Side-chain swaps in a minibinder against a DUF1440 protein

The target is a DUF1440 domain-containing protein from Hymenobacteraceae.

Target sequence: MKTKLKKQKKKYKDRGQNSIWQALGSGLAGAVAVTLIHETARRFIPDAPRMDVLGMRAIAKGMYKLDEQPPEANELFNWSIIGDLVSNTLYYSIGANGQQPWVKGTLLGSLAGIGGVVLPGPMGLGEEPSGRTPQTKAMTIAWYLLGGLVTAATAQAISQTNRNHRMPEDWAM

Starting binder, a 68-residue minibinder: QSEEDMKIAYDAFKNFKPESYEDILEKYRELRAKGVGPKEIEDAFMIFYDDEHIKILREVAEREEAKQ

In silico complex, binder last:
Amino acid sequence: MKTKLKKQKKKYKDRGQNSIWQALGSGLAGAVAVTLIHETARRFIPDAPRMDVLGMRAIAKGMYKLDEQPPEANELFNWSIIGDLVSNTLYYSIGANGQQPWVKGTLLGSLAGIGGVVLPGPMGLGEEPSGRTPQTKAMTIAWYLLGGLVTAATAQAISQTNRNHRMPEDWAM
Amino acid sequence: QSEEDMKIAYDAFKNFKPESYEDILEKYRELRAKGVGPKEIEDAFMIFYDDEHIKILREVAEREEAKQ
């Protein structure tokens, strides 16, 4: 047991990789960035994406299929936001181990943005909230790309910190 | 205020089953008469109805607000 723990710590230290918790933290940073720009933009920009509507629709539709009533408006919104934060954190964290963070962040962010435009229709959630106009589609892609880039920046910063805690002989650079 | 407006519109649409343009128009007018803002009406409507119904609501809102 003690030997396995020391071996695992050495592996992360030697590679400069982020731990699973550091990757989740990086993913959380990206998810928060997406949420902040989405919530800000929808208040000020005409035709801004309404991913909150898609989340609320998904929950309400699911509850009706179970012969349940959706909760109060504010509770439904809160469930949608929490679901988005959790799922986006997990999704972005996939690319946050510190290896090639910009490639992974750009790829994950671009795929999330494109998916956010093209998937709601086939899922029965409607295309308008994320893709009402070409500008809405562009913003959807841009917001999720921003999240991927924020995840990448955080993962890189953490990876640099992990390398800087190497043995003293490494300081002679 | 806007949270209260959203709650009123949300509750009005939660089990609303429009069969025509006139049903949507009448409901829109009812909510506006209660002081509910156009934005909150649209936001609440979008939660429960498909893209085709939303186009109808926007047309209703455009016409009704233009009368002001």
């Amino acid at each position: 047991m003690k030997t396995k723990l020391k071996k695992q710590k050495k592996k992360y230290k030697d590679r400069g990789q982020n731990s699973i918790w550091q990757a989740l933290g990086s993913g959380l940073a990206g998810a928060v960035a997406v949420t902040l720009i989405h919530e800000t933009a929808r208040r000020f920009i005409p035709d801004a994406p309404r991913m909150d509507v898609l989340g609320m629709r998904a929950i309400a539709k699911g509850m009706y299929k179970l012969d349940e009533q959706p909760p109060e408006a504010n509770e439904l919104f809160n469930w949608s936001i929490i679901g988005d934060l959790v799922s986006n954190t997990l999704y972005y964290s996939i690319g946050a181990n510190g290896q090639q963070p910009w490639v992974k962040g750009t790829l994950l962010g671009s795929l999330a943005g494109i998916g956010g435009v093209v998937l709601p229709g086939p899922m029965g959630l409607g295309e308008e909230p994320s893709g009402r106009t070409p500008q809405t589609k562009a913003m959807t892609i841009a917001w999720y790309l921003l999240g991927g880039l924020v995840t990448a920046a955080t993962a890189q910063a953490i990876s640099q910190t992990n390398r800087n805690h190497r043995m003293p002989e490494d300081w002679a650079m | 205020q806007s949270e209260e407006d959203m709650k009123i519109a949300y509750d009005a649409f939660k089990n609303f089953k429009p069969e025509s343009y006139e049903d949507i128009l009448e409901k829109y007018r009812e909510l506006r008469a209660k002081g509910v803002g156009p934005k909150e009406i649209e936001d609440a409507f979008m939660i429960f109805y498909d893209d085709e119904h939303i186009k109808i609501l926007r047309e209703v809102a455009e016409r009704e607000e233009a009368k002001q």

All structures and outcomes described here are computed predictions, not measurements.

The first mutant combines K14R and N15A in a binder loop. K14 rests on target P70 and hydrogen-bonds to its backbone, while its own backbone bonds to target Y64; N15 bonds to target Q69. The variant shows much poorer predicted binding, so the starting design remains the parent sequence. No reliable binding arrangement emerges. Alanine cannot make asparagine's side-chain bond and arginine is bulkier than lysine, so either swap could be responsible.

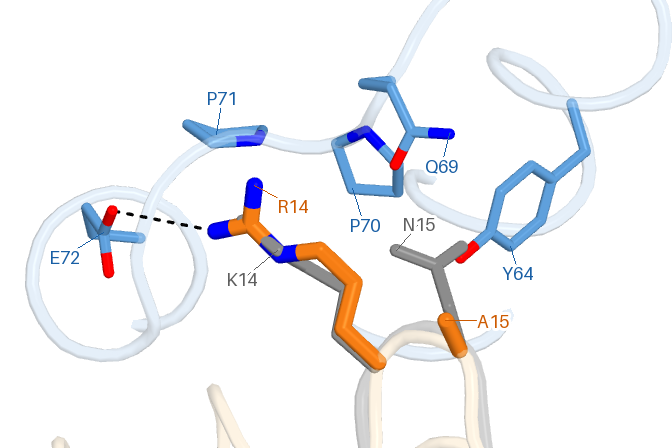
K14R and N15A near target Y64, Q69 and P70, with old side chains in gray, new ones in orange and target residues in blue. The close-ups each come from a single predicted structure, whose polar contacts are dashed; some don't hold up in repeat predictions, and the text doesn't count them.

The next mutant pairs K14N with I47E, in the binder's third helix, where isoleucine lies against target M56. The parent sequence is predicted to be by far the better binder, and stays. The mutant cannot be placed with confidence. Asparagine may be too short to cover P70, and glutamate brings a charge to a nonpolar contact.

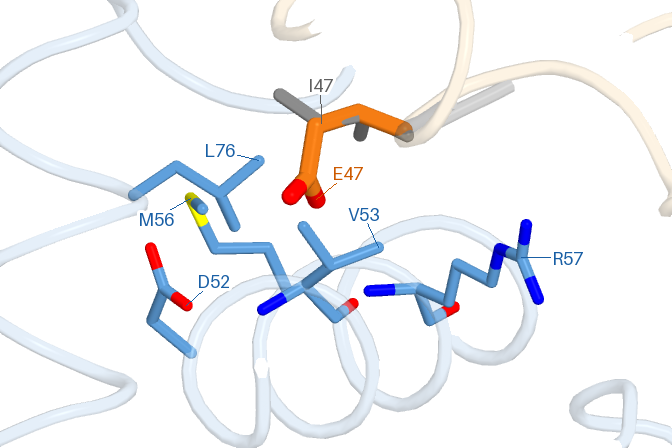
I47E, laid onto the parent's pose, near target V53, M56 and R57.

Y10F and D11W alter the first helix. Y10 hydrogen-bonds to the backbone of target P71 and nestles against E72, A73 and L76, whereas D11 has no steady partner. The predicted outcome is a large loss of affinity, and the pair is dropped. The docking is uncertain. Phenylalanine lacks the hydroxyl available for the P71 bond, although the bulky tryptophan may also interfere.

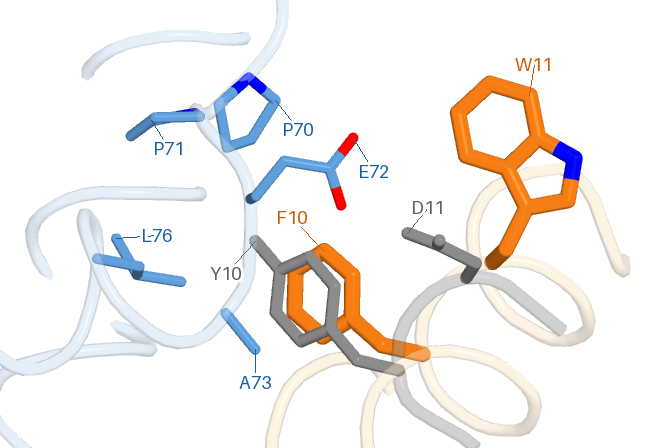
Y10F and D11W, with target P71, E72, A73 and L76.

D51E and R58Y fall in the fourth helix. D51 forms a salt bridge with target R57, lies against G126 and the like-charged E128, and bonds to the backbone of E127 and E128. R58 pairs with target E128 and leans on the like-charged R132. In the model these swaps hurt binding badly, leaving no trustworthy complex, and neither is kept. Glutamate's extra carbon may misplace the carboxylate, while tyrosine cannot form a salt bridge.

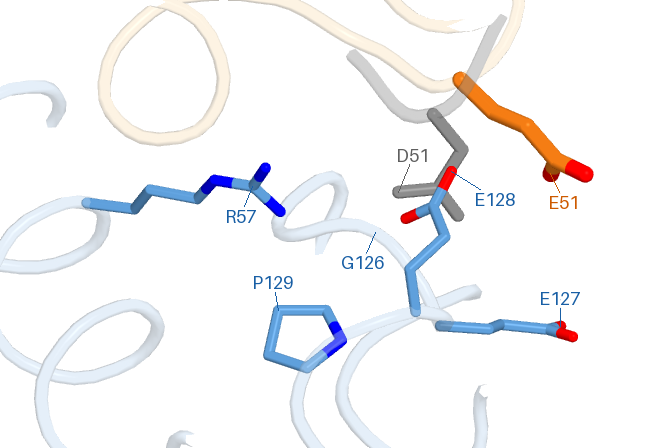
D51E near target R57, G126, E127 and E128.

Another mutant joins D51N to M46E. In the third helix, M46 touches target R50 and V53, and its backbone bonds to R57. The prediction flags a large affinity loss, so the parent sequence stands. The binder's position is unresolved. Asparagine keeps aspartate's size but gives up the charge that pairs with R57, and glutamate probably suits V53 poorly.

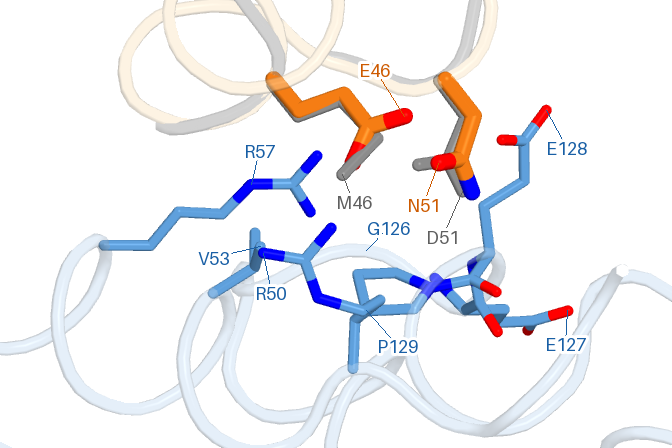
D51N and M46E, laid onto the parent's pose, near target R50, V53, R57 and E128.

Y10F is next combined with I47Q, changing the binder residues that meet target P71 and M56. The model reports severely impaired binding, with no dependable pose, and both swaps are discarded. Losing the tyrosine hydroxyl is again a candidate cause. Glutamine is neutral, so if position 47 contributes here and with I47E, the problem is probably polarity or shape and not charge alone.

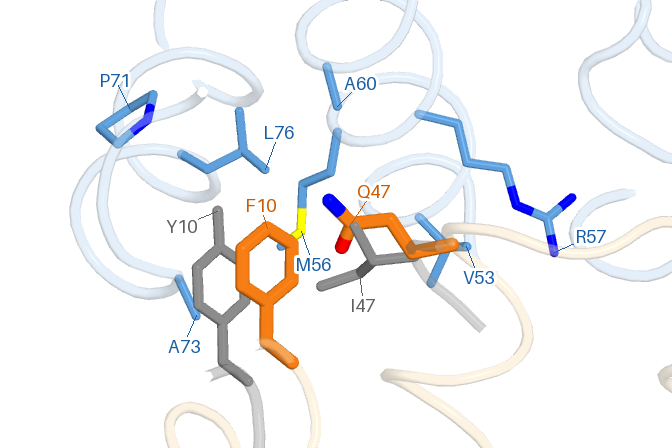
Y10F and I47Q, with target M56, P71, A73 and L76.

K39I and M46F both lie in the third helix. K39 sits near the like charges of target R42 and R50, and M46 covers R50 and V53. This variant shows far weaker predicted binding and is set aside. It has no convincing placement. Removing the lysine should ease repulsion, but any benefit is hidden, perhaps because a rigid ring fits less well than flexible methionine.

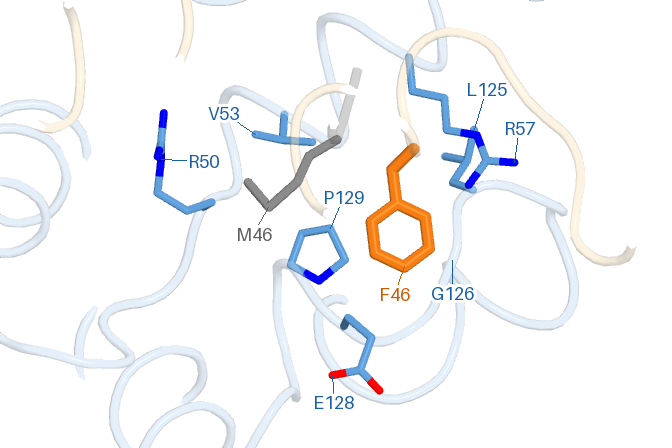
M46F near target R50, V53 and R57.

M46F is then paired with M6W, at a first-helix position without steady target contact. The parent sequence is expected to outperform this mutant by a wide margin, and is retained. Again the complex is poorly defined. Sharing an outcome with the previous mutant makes M46F the natural suspect, though it is never tested alone.

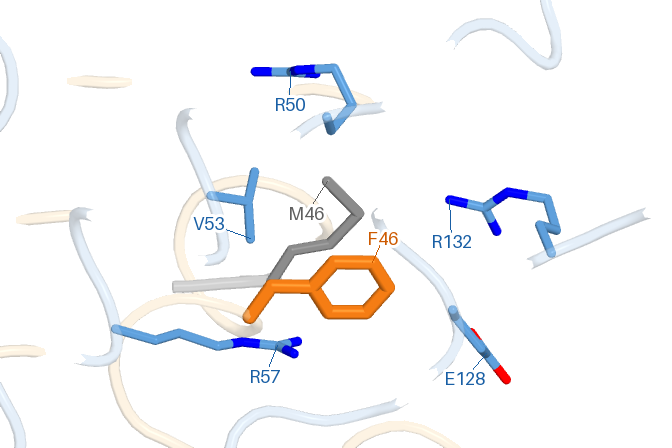
M46F with target R50, V53, R57, E128 and R132.

M46K replaces the same methionine beside target V53, and H53E changes a fourth-helix binder residue with no regular partner. A large loss of affinity is predicted, and the parent sequence is unchanged. No credible pose results. Lysine would bring positive charge near target R50 and R57. With acidic, aromatic and basic replacements all in poorer mutants, the site plausibly prefers a flexible, nonpolar chain.

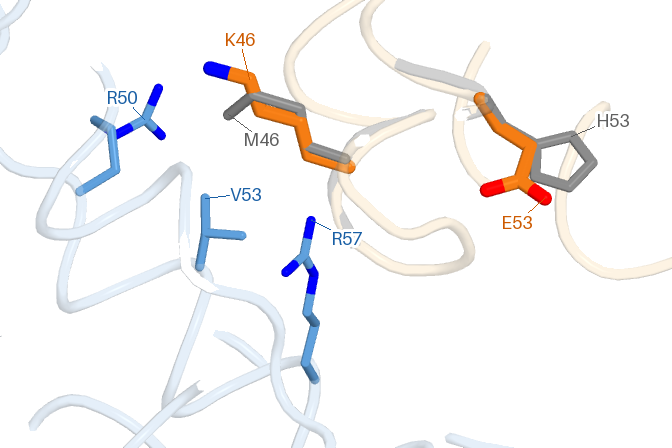
M46K and H53E, laid onto the parent's pose, with target R50, V53 and R57.

Y10I and K14R change the binder residues that hydrogen-bond to the backbone of target P71 and P70. The pair appears to hurt predicted binding greatly and is not kept. I10 touches target M56 and A73 but loses the P71 bond. R14 keeps its bonds to Y64 and P70, adds one to P71, and lies along Q69, P71 and E72. Binder E3 gains a salt bridge to target R43, and binder K7 reaches A73 and N74. However, M46 leaves V53, and D51 loses both G126 and its salt bridge with R57. The binder seems to shift, gaining contacts at one end at the expense of more valuable ones at the other.

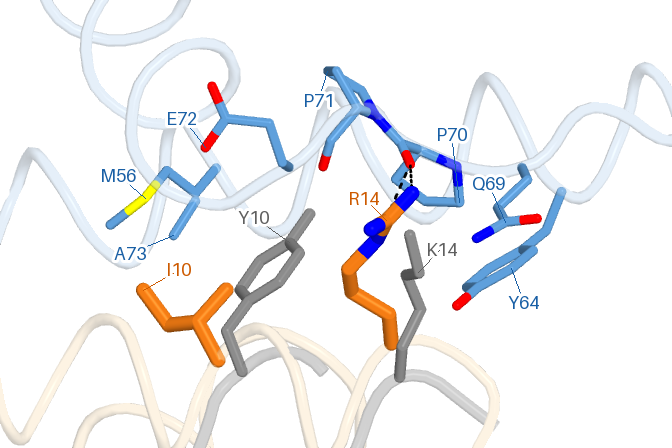
K14R and Y10I near target M56, Y64, P70, P71 and A73.

D51N and R58F replace the binder residues that pair with target R57 and E128. The calculation points to a steep drop in affinity, so the parent sequence stays. The mutant finds no assured position. Neither new side chain is charged, and the loss of these complementary salt bridges is a likely cause.

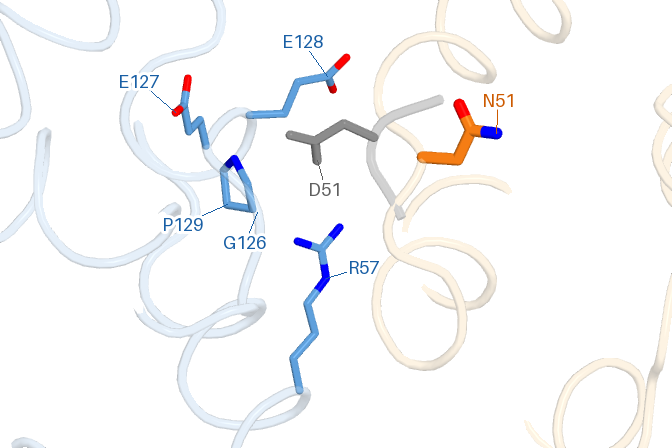
D51N, laid onto the parent's pose, near target R57, G126, E127 and E128.

F48N and R58W change a third-helix ring that rests on target Y64 and the arginine that pairs with target E128. Modelled binding is heavily impaired, and the swaps are abandoned. The pose is too uncertain to read. Asparagine offers Y64 little nonpolar surface, and tryptophan, like the other rings tried at position 58, cannot balance the charge of E128.

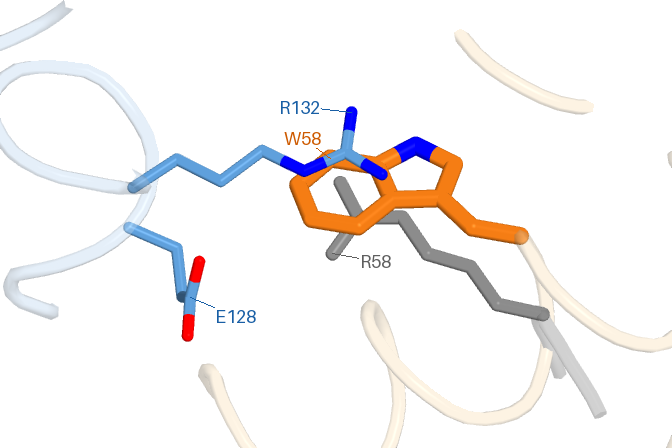
R58W beside target E128 and R132.

F48L revisits the ring on target Y64, together with E42N at a third-helix position with no lasting contact. The variant shows poorer predicted binding, by less than the earlier mutants, and is not adopted. L48 only grazes target A60 and Y64, and N42 gains no partner. Binder K14 also stops resting on P70, and R58 on R132. Leucine is nonpolar but probably too small to stand in for the ring.

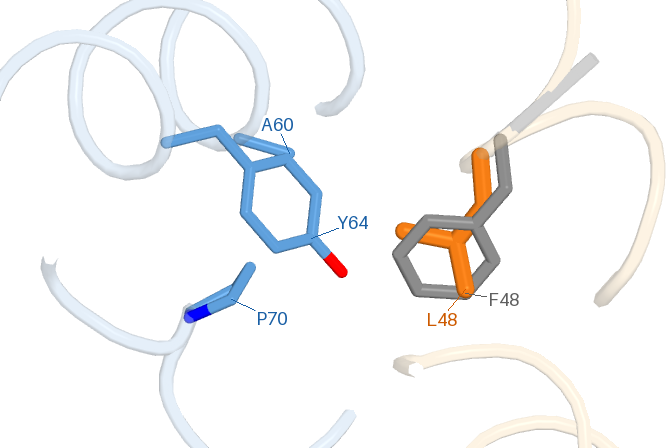
F48L near target A60, Y64 and P70.

E19K and Y49F both lie in binder loops. E19 has no steady target contact, and Y49 bonds to target R57 through its backbone. This mutant is predicted to outperform the parent sequence and takes its place, carrying both swaps forward. F49 keeps the backbone bond, and K19 stays clear of the target. The contacts do not explain the gain, and neither swap can be credited alone.

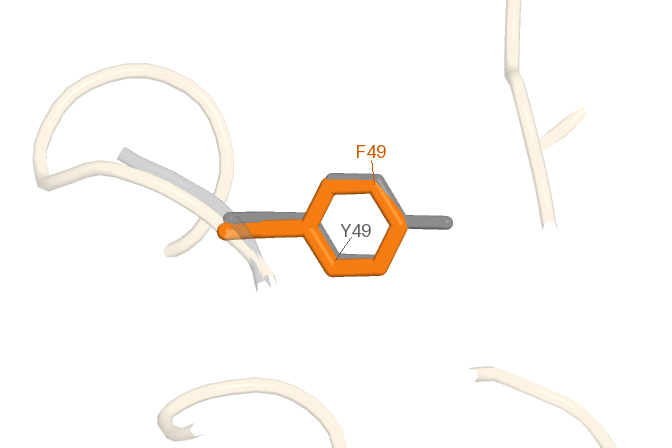
Y49F, with no target residue close enough to be drawn.

M6F and A44G change first- and third-helix residues that make no consistent contact with the target. The predicted outcome is essentially no change in affinity, so the parent sequence is kept. F6 now touches target A73 and binder I47 reaches V53, while G44 has no partner. Binder E3 loses a hydrogen bond to target N74, and M46 leaves R50. These changes may cancel, or may each matter little.

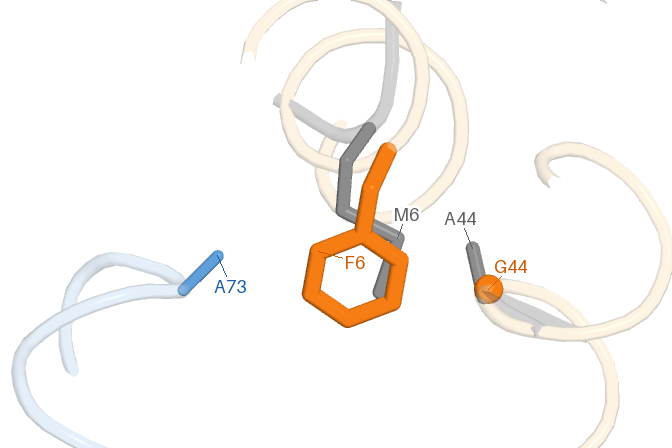
M6F and A44G, with target A73.

E3D and Y10A shorten first-helix side chains that bond to target N74 and P71. They seem, in the model, to damage binding greatly, and are dropped. D3 loses its hold on N74, and A10 merely brushes A73. Binder M46 exchanges R50 for target P129, and D51 loses its salt bridge with R57. As with Y10I, removal of the ring accompanies that distant loss, suggesting that tyrosine helps seat the whole binder.

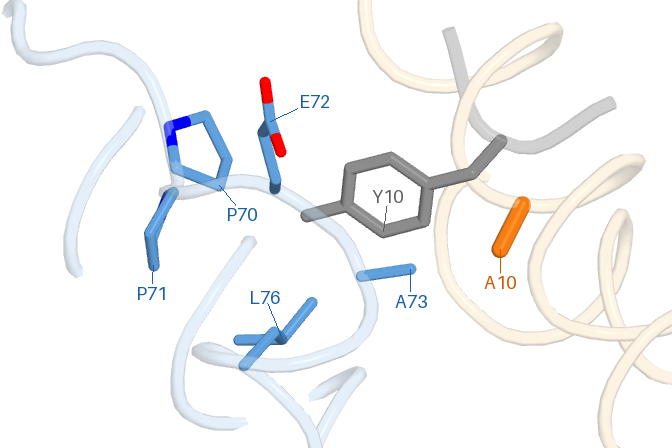
Y10A near target P71, E72, A73 and L76.

E3Q and N15H replace the binder's hydrogen-bond partners for target N74 and Q69. The prediction signals a large affinity loss, and the parent sequence remains. Q3 has no steady contact, H15 only skims Q69, and M46 leaves R50. The N74 and R50 contacts also vanish in the M6F and A44G mutant without net cost, so the missing Q69 bond is the likelier explanation.

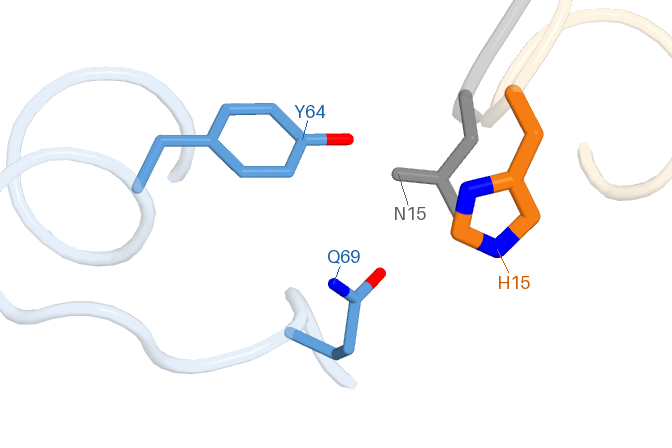
N15H near target Y64 and Q69.

F49Q and I54V change the loop residue whose backbone bonds to target R57 and a fourth-helix residue that lightly touches R57 and E128. The model gives greatly improved binding, and this mutant becomes the parent sequence. Q49 keeps the backbone bond, and V54 grazes only R57. These small differences do not explain the gain. Less bulk may let neighboring residues settle, but the swaps are not tested separately.

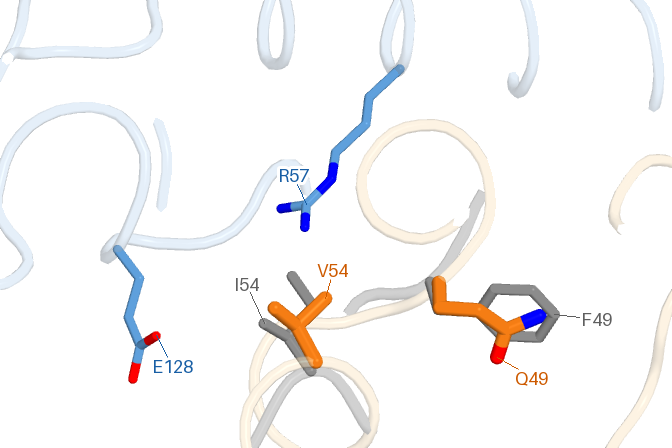
F49Q and I54V near target R57 and E128.

That mutant is the best design overall, carrying E19K, Y49Q and I54V relative to the start, and it is predicted to bind far better.

Final sequence: QSEEDMKIAYDAFKNFKPKSYEDILEKYRELRAKGVGPKEIEDAFMIFQDDEHVKILREVAEREEAKQ

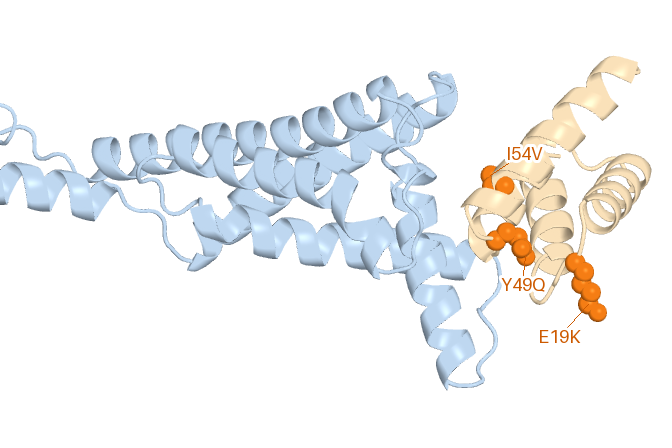
The final complex, with the target in pale blue, the binder in pale orange and side chains that differ from the start as orange spheres.

The predictions favor keeping the binder's main contact residues, though paired swaps leave each one's importance an inference. Around target Q69 to L76, they favor tyrosine at binder position 10, with both ring and hydroxyl, lysine at 14 against P70, and asparagine at 15 for Q69. The target's V53, M56 and Y64 appear to want nonpolar partners of particular shapes: flexible methionine at 46, isoleucine at 47 and an aromatic ring at 48.

The charged patch favors a short acid at binder position 51, between target R57 and the backbone of E127 and E128, and arginine at 58 for E128. In the final model, binder K55 also pairs with E128, and D43 with target R50. Position 49 binds through its backbone and accepts varied side chains, with the best prediction coming from glutamine there alongside valine at 54. The predictions argue against polar residues at 46 to 48, a ring at 46 or 58, a longer or neutral residue at 51, and new contacts gained at the cost of the salt bridge between binder D51 and target R57.